# Reading mutations at an antibody interface with PqqA binding protein

Target, PqqA binding protein from Alphaproteobacteria (possibly a single domain of it): MTDILKINESIVPKFPKHVRFRFNKPRKEWVILAPERLVKMDPIAVEILQLVDGERTVKNIASELSEKFNAPLETILADVIEMLQDLSDKGFIEENG

Starting antibody Fv: VH: EVQLEQSGAELMKPGASVKISCKATGYFFNIFLFEWIKQRPGHSLEWIGEIDYSLGTTYYNEKVKGKVTFTADASSNTAYMQLSSLTSEDSAVYYCARWFLGNAYWGQGTTLTVSS VL: DIELTQSPATLSVTPGDSVSLSCRASQSVINTIHWYQQKSHESPRLLIKYATSRASGIPSRFSGSGSGTDFTLSINSVETEDFGVYFCQQLLDLPYTFGGGTKLDIK

The predicted pose of the binder on its target:
């Protein structure tokens, strides 16, 4: 059973072993790679995913981005949760623990 | 909420130049990637190119090289597309679009009419 | 450039019918196909991303399938609001080309 229940601020997200978040040098873009799947990441999504390290909570990620971009924490937190929930539903993100 | 607002319709004469704007609202003002798409009446969508302010790069479809120039103003979070040496083939609706967290957002379109 | 061929060019149906729209790429694009809906006098709206994933807010009657060169957009039980033109776009290689579109008309 995948752990796709509900992403919340206390979750510590990580990439599963079969999923890679990489910069594709020939195409000059960040991608998520999995067996038979490739997903390109827009610049804002890249900012979030670069903080996914299996150690930061979702709240930690949102707080760092709020400070970096001088933006409301509540707005960023909602957006981070929504994006990570979508990726988790697709098997690209899981909970550490 | 992410919104893209484009400048208004333009009526131009052949040989002139025009600059179309696309202003984004929302947070992350200094990290943006804008795409530009052309649609002539009764035709499909044509990808013109993109400007990525965060990487400092631009890409143009070879079919529009020399016709189109992209610029951007980070302080106003606005992307621009300039078309030069206008001909009747440039008459179209021009869209800007942006990707934000895996979703696509499109401007309302700017209608350009080139007639003598 | 990667060419995308959409078929049929026009599809006339009655509300309640189920339909499939085809997009074929001139070379493999893996899963990098997006589908858009464009109604008259409106901007395109993203329906399906990466061949199979519905975009936010898109009804479940829309689904996508395929990989490589052959892709399908399916609409189960077409509603009157679904009439319009549907485009596919590949995002594997620059320029990110669009297909010619399929017009979904009321019969």
């Amino acid at each position: 059973m995948t752990d796709i229940l509900k992403i919340n601020e206390s979750i510590v997200p990580k990439f599963p072993k079969h999923v890679r978040f990489r910069f594709n040098k020939p195409r000059k873009e960040w991608v998520i790679l999995a067996p038979e799947r490739l997903v390109k990441m827009d610049p804002i999504a890249v900012e979030i995913l670069q903080l996914v390290d299996g150690e930061r909570t979702v709240k930690n990620i949102a707080s760092e981005l709020s400070e970096k971009f001088n933006a409301p924490l509540e707005t960023i937190l909602a957006d981070v949760i929504e994006m990570l929930q979508d990726l988790s539903d697709k098997g690209f993100i899981e909970e550490n623990g | 909420e992410v919104q893209l607002e484009q400048s208004g319709a333009e009526l131009m004469k052949p040989g002139a130049s025009v600059k179309i704007s696309c202003k984004a609202t929302g947070y992350f003002f200094n990290i943006f990637l804008f795409e530009w798409i052309k649609q002539r009446p009764g035709h499909s969508l044509e990808w013109i190119g993109e400007i990525d302010y965060s990487l400092g790069t631009t890409y143009y479809n070879e079919k529009v090289k020399g016709k189109v120039t992209f610029t951007a103003d980070a302080s106003s979070n606005t992307a621009y597309m300039q078309l030069s040496s206008l001909t009747s083939e440039d008459s179209a609706v021009y869209y800007c679009a942006r990707w934000f967290l895996g979703n696509a957002y499109w401007g309302q379109g700017t209608t350009l009419t080139v007639s003598s | 450039d990667i060419e995308l061929t959409q078929s049929p060019a026009t599809l006339s149906v009655t509300p309640g019918d189920s339909v499939s729209l085809s997009c074929r790429a001139s070379q493999s694009v893996i899963n990098t196909i997006h589908w858009y809906q464009q109604k008259s006098h409106e901007s395109p709206r993203l329906l399906i991303k990466y061949a199979t994933s519905r975009a936010s807010g898109i009804p479940s009657r829309f689904s996508g399938s395929g990989s490589g060169t052959d892709f399908t957009l399916s609409i189960n039980s077409v509603e009157t609001e679904d009439f319009g033109v549907y485009f596919c776009q590949q995002l594997l290689d620059l320029p990110y080309t669009f297909g010619g579109g399929t017009k979904l008309d009321i019969k």

The site includes a strand around L38, V39 and K40, a loop carrying M41 and D42, and a helical surface with P43, I44, D79 and M83. At the start, VL meets the strand, while VH covers D42 and the helices.

Antibody residues are labelled VH or VL and numbered sequentially along each chain; unlabelled residues belong to the target. Every structure here is a model, and every binding outcome is a prediction drawn from it rather than a measurement. Each mutant is built on the current lead, the best design so far, and compared with it.

## 1. VH L101->S

VH L101->S is predicted to weaken binding sharply. The CDR-H3 leucine nestles among I44, A45, I48, D79 and M83, with its backbone hydrogen-bonded to D42. The mutant cannot be placed reliably, so its contacts are uncertain, but a small polar side chain probably suits this largely hydrophobic spot poorly. Leucine stays.

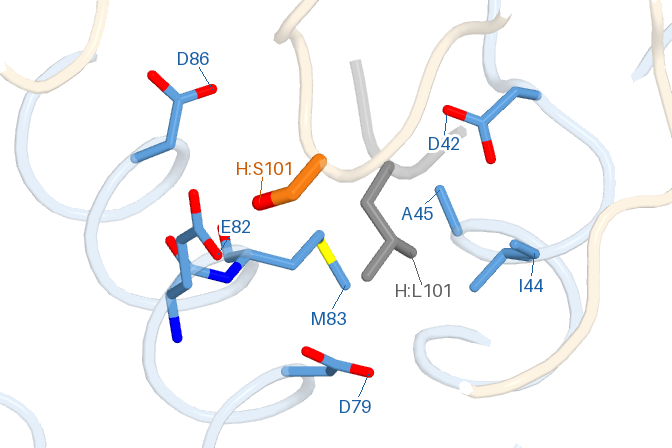
VH L101->S near D42, I44, A45, D79 and M83, with the old side chain gray, the new one orange and target residues blue. Here and below, any dashes link polar atoms that lie close in one sampled model; only those that persist from model to model count as bonds in the text.

## 2. VH I31->W

With VH I31->W, predicted affinity hardly moves. The CDR-H1 isoleucine touches P43, I44, E47 and F69, whereas tryptophan reaches only F69. New contacts from VH S54 to P43 and from VL N31 to R37 and L38 may compensate. The starting design remains the current lead.

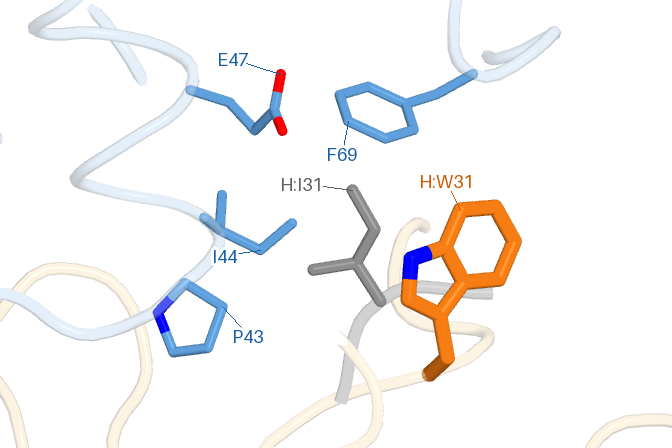
VH I31->W beside P43, I44, E47 and F69.

## 3. VL Y50->D

VL Y50->D leaves the modelled interface about as good as before. Aspartate keeps this CDR-L2 position against V39 but drops the tyrosine's hydrogen bond to the K40 backbone. Meanwhile, the VL L92 backbone gains a bond to R27, possibly offsetting the loss. The mutation is not kept.

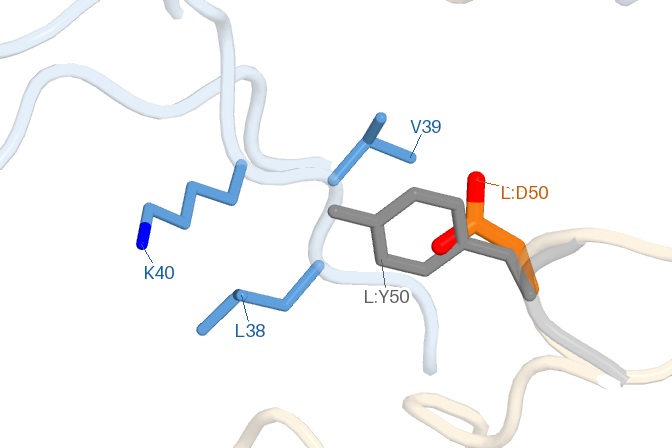
VL Y50->D with L38, V39 and K40.

## 4. VH I31->F

VH I31->F is expected neither to help nor to hurt. Phenylalanine only grazes I44 and F69, and the bond from VL L92 to R27 appears again. Neither aromatic ring reproduces the isoleucine's fit, so extra bulk seems tolerated here without being useful. Isoleucine stays.

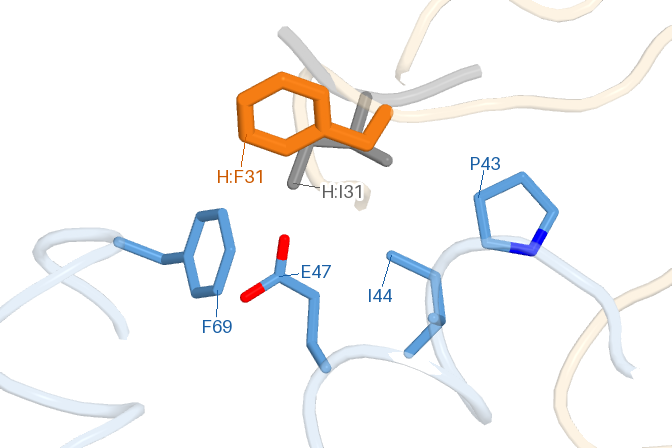
VH I31->F next to P43, I44, E47 and F69.

## 5. VL N31->Y

Predicted affinity falls steeply with VL N31->Y. The CDR-L1 asparagine hydrogen-bonds to the L38 backbone, while the mutant has no dependable pose to inspect. A compact amide is a natural partner for exposed backbone, and a long, rigid ring may not fit the same space. The current lead stands.

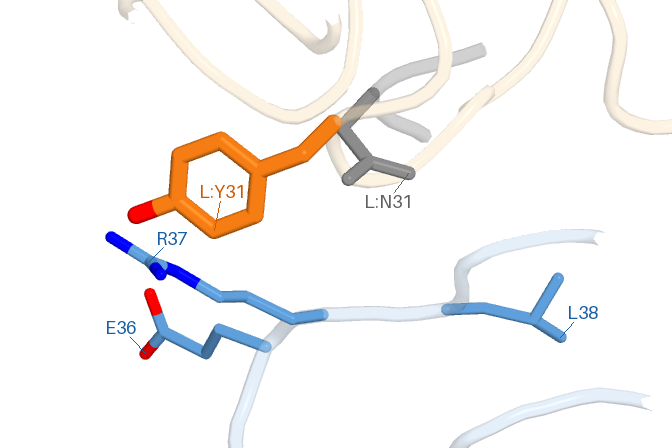
VL N31->Y alongside E36, R37 and L38.

## 6. VH D52->N

VH D52->N is predicted to strengthen binding. Both residues merely brush P43 from CDR-H2, although nearby VH S54 now rests against that proline. The contacts explain little. One possibility is that removing a negative charge suits a surface bearing D42 and E47. This mutant becomes the current lead.

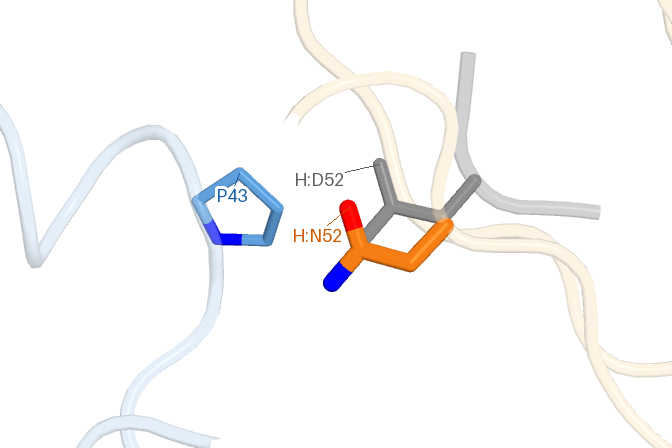
VH D52->N near P43.

## 7. VH F100->Y

The modelled interface improves with VH F100->Y. The CDR-H3 ring still lies against I44, but now also contacts D79 and hydrogen-bonds to it. The added hydroxyl probably supplies a donor for the carboxylate at no cost to hydrophobic packing. Elsewhere, VH Y27 trades T75 for I44, and VH T57 eases away from K28. The mutation is carried forward alongside VH D52->N.

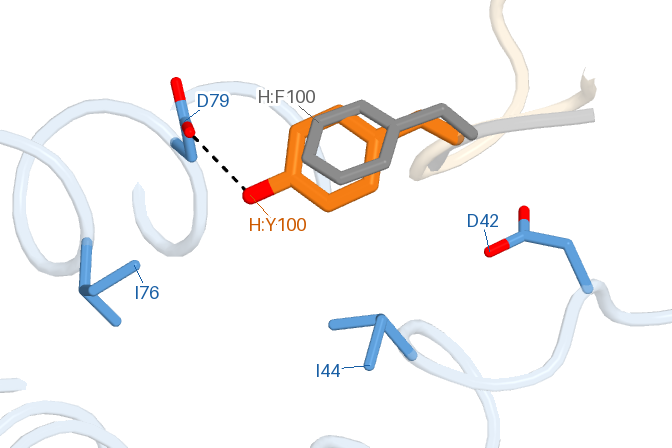
VH F100->Y with D42, I44, I76 and D79.

## 8. VH W99->K

VH W99->K is expected to hurt badly. The CDR-H3 tryptophan leans on D42, and although lysine might seem a good partner for an aspartate, it makes only glancing contact and no salt bridge. VH Y27 also loses I44, while the VL L92 backbone gains a bond to K40. The broad indole may support the loop in a way a flexible chain cannot, so tryptophan stays.

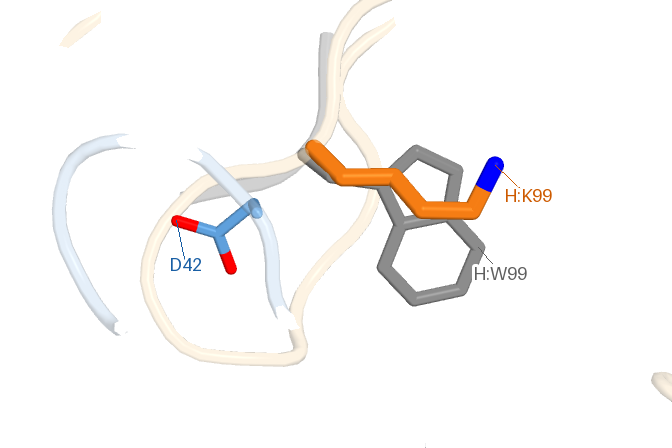
VH W99->K beside D42.

## 9. VH Y100->Q

Predicted affinity falls with VH Y100->Q. Glutamine still touches I44 but loses both the packing and the hydrogen bond with D79. In CDR-H1, VH Y27 returns from I44 to T75 and VH F28 leaves A71 and P72; CDR-H2 gains contacts with R27 and K28. Having a donor seems insufficient without the ring to position it. Tyrosine is retained.

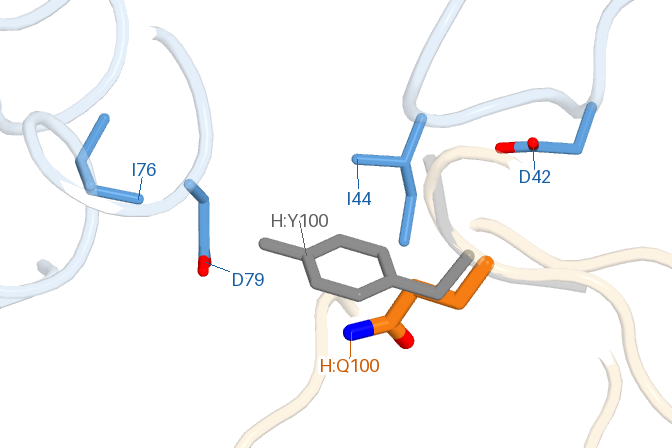
VH Y100->Q among D42, I44, I76 and D79.

## 10. VH G102->Y

VH G102->Y makes no appreciable difference to predicted binding. Glycine offers only a backbone hydrogen bond to D42. Tyrosine keeps it and adds contacts with V39, M41, D86 and L87. Around K90, an unfavorable approach by positively charged VL K49 disappears, but so does a hydrogen bond from VL S53. The gains and costs may cancel, and the current lead is unchanged.

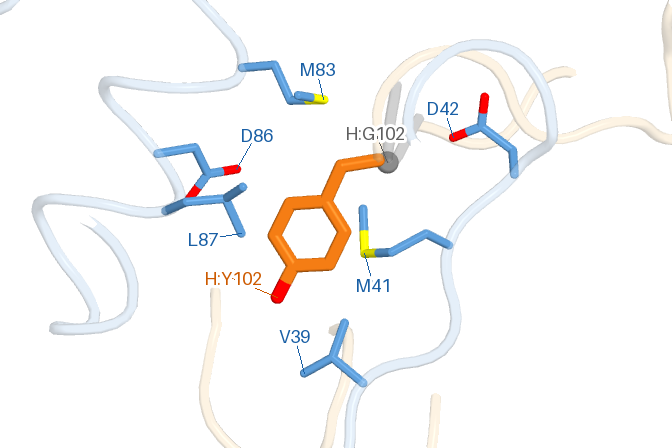
VH G102->Y with V39, M41, D42, M83, D86 and L87.

## 11. VH L101->A

The modelled interface deteriorates with VH L101->A. The backbone bond to D42 and the contact with M83 survive, but alanine cannot reach I44, A45, I48 or D79. Together with the serine mutant, this suggests that the position needs enough hydrophobic volume to fill the space between the helices. Leucine remains.

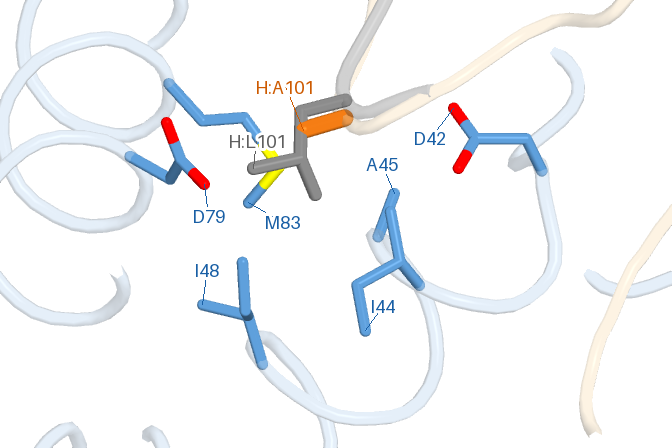
VH L101->A among D42, I44, A45, I48, D79 and M83.

## 12. VH T57->Y

VH T57->Y is predicted to weaken binding. Tyrosine turns a faint CDR-H2 contact with K28 into proper packing, but CDR-H1 rearranges: VH Y27 moves from I44 to A71 and P72, and VH F28 does the reverse. The local gain may come at the expense of fit elsewhere. The mutation is dropped.

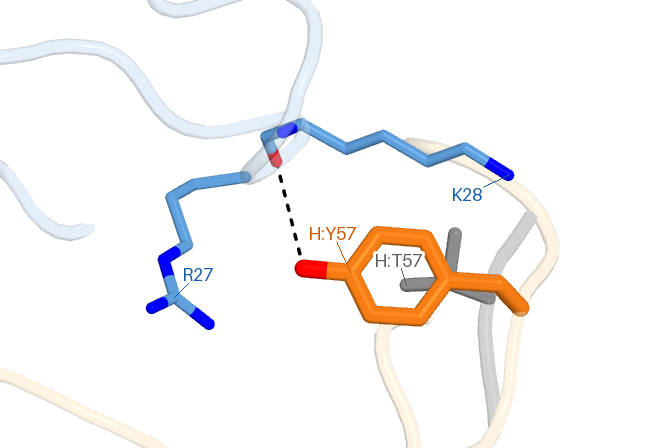
VH T57->Y near R27 and K28.

## 13. VL T32->N

VL T32->N brings a large drop in predicted affinity. The CDR-L1 threonine sits against L38, whereas asparagine only skims L38 and K40. VL L92 picks up contact with L38, but VH Y27 loses I44 and VH F28 loses A71 and P72. Threonine's compact, branched shape probably suits the target leucine better than an amide does, and it stays.

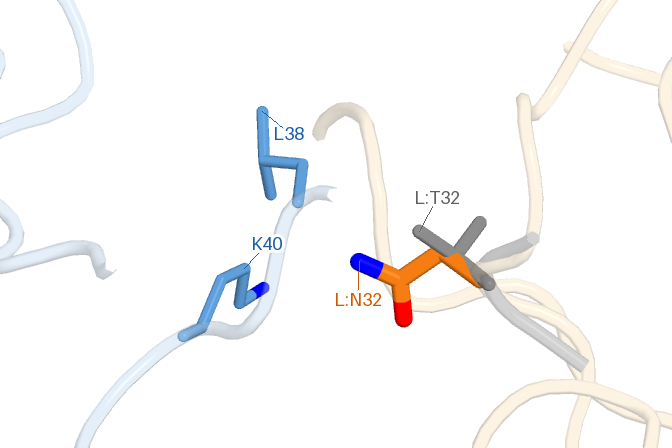
VL T32->N beside L38 and K40.

## 14. VH F28->H

VH F28->H is expected to hurt. Histidine touches A71 and P72 just as phenylalanine does, and the only contact lost is between VH Y27 and I44. That leaves the cause unclear, though a more polar ring may be less comfortable on these nonpolar residues. The current lead keeps phenylalanine.

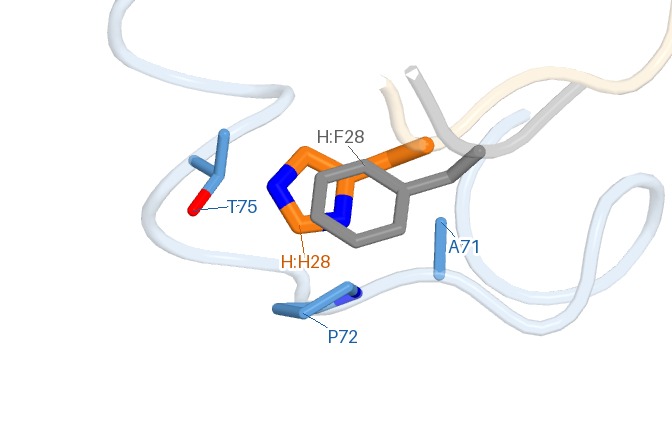
VH F28->H with A71, P72 and T75.

## 15. VL T32->L

With VL T32->L, the modelled interface deteriorates. Leucine preserves the contact with L38, yet VH Y27 shifts from I44 to A71 and P72, which VH F28 vacates. Both polar and hydrophobic replacements fare worse than threonine, suggesting that size and shape matter here beyond hydrophobicity. The mutation is not kept.

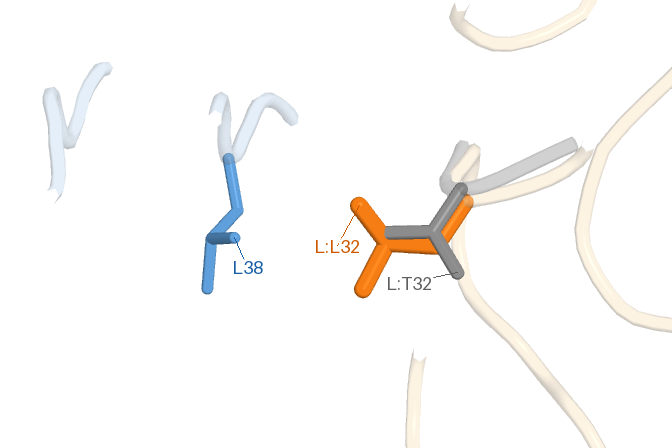
VL T32->L next to L38.

## 16. VH I31->M

Predicted affinity falls with VH I31->M. Methionine makes no lasting contact with the target, giving up P43, I44, E47 and F69. VH Y27 moves to T75, and VH F28 leaves A71 and P72 for I44. The aromatic replacements, tried on an earlier lead, at least stayed within reach of F69, which may be why they were tolerated. Isoleucine stays.

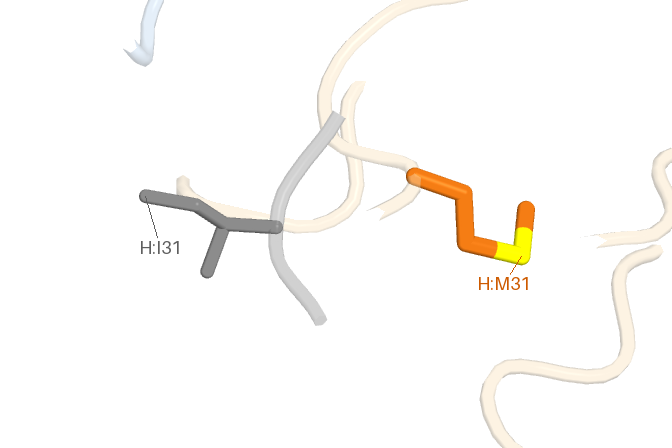
VH I31->M with the old binder laid onto the new pose, where no target residue is close enough to be drawn.

## 17. VH G102->L

VH G102->L is predicted to strengthen binding. The backbone bond to D42 holds, and the new side chain settles against M41, M83 and L87. Tyrosine also added contacts here, without a net gain, but it met acidic D86 and did not engage M83. Leucine's smaller, wholly nonpolar side chain probably matches this patch better. The mutation is kept.

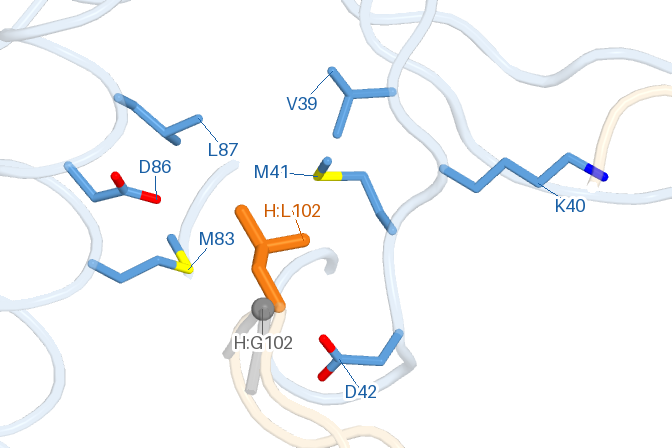
VH G102->L among V39, M41, D42, M83, D86 and L87.

## The final design and what the target wants

The best design overall is VH D52->N + VH F100->Y + VH G102->L. It has a confidently modelled interface and is predicted to bind far better than the start.

Final sequence: VH: EVQLEQSGAELMKPGASVKISCKATGYFFNIFLFEWIKQRPGHSLEWIGEINYSLGTTYYNEKVKGKVTFTADASSNTAYMQLSSLTSEDSAVYYCARWYLLNAYWGQGTTLTVSS VL: DIELTQSPATLSVTPGDSVSLSCRASQSVINTIHWYQQKSHESPRLLIKYATSRASGIPSRFSGSGSGTDFTLSINSVETEDFGVYFCQQLLDLPYTFGGGTKLDIK

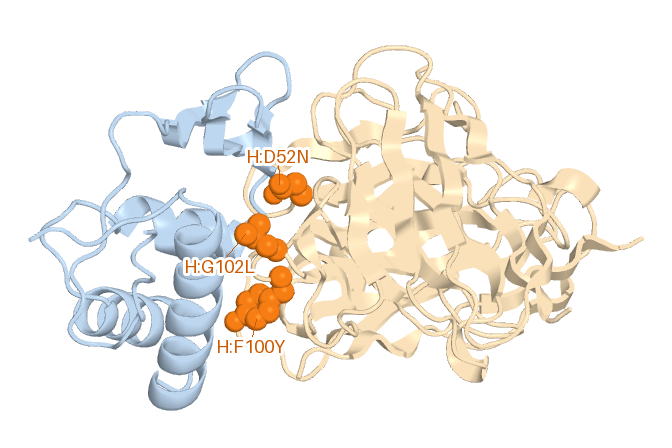
The whole final complex, with the target pale blue, the binder pale orange and side chains that differ from the start shown as orange spheres.

The predictions favor an interface centered on CDR-H3. VH W99 lies against D42, and VH Y100 combines a ring on I44 with a hydrogen bond to D79. Leucines at VH 101 and 102 cover the hydrophobic surface formed by M41, I44, A45, I48, M83 and L87, while their backbones bond to D42.

Around that core, the models favor nonpolar CDR-H1 residues: VH F28 on A71 and P72, and VH I31 across P43, I44 and F69. VH F29, never mutated, also meets I44, F69 and I76 in the final model. At VH 52, neutral asparagine is preferred to aspartate.

Along the strand, the predictions favor compact residues, with VL N31 bonding to the L38 backbone and threonine at VL 32. VL Y50, VL L91 and VL Y96 hydrogen-bond to K40, though aspartate is tolerated at VL 50. The final model also has salt bridges from VL K49 to D86 and VL D93 to R27, neither tested by mutation.

The predictions argue against shrinking VH L101, replacing the rings at VH 28, 99 or 100 with more polar side chains, putting methionine at VH 31, or enlarging VL N31, VL T32 or VH T57. They favor added bulk where it fills a matching hydrophobic patch and leaves the existing backbone hydrogen bonds intact.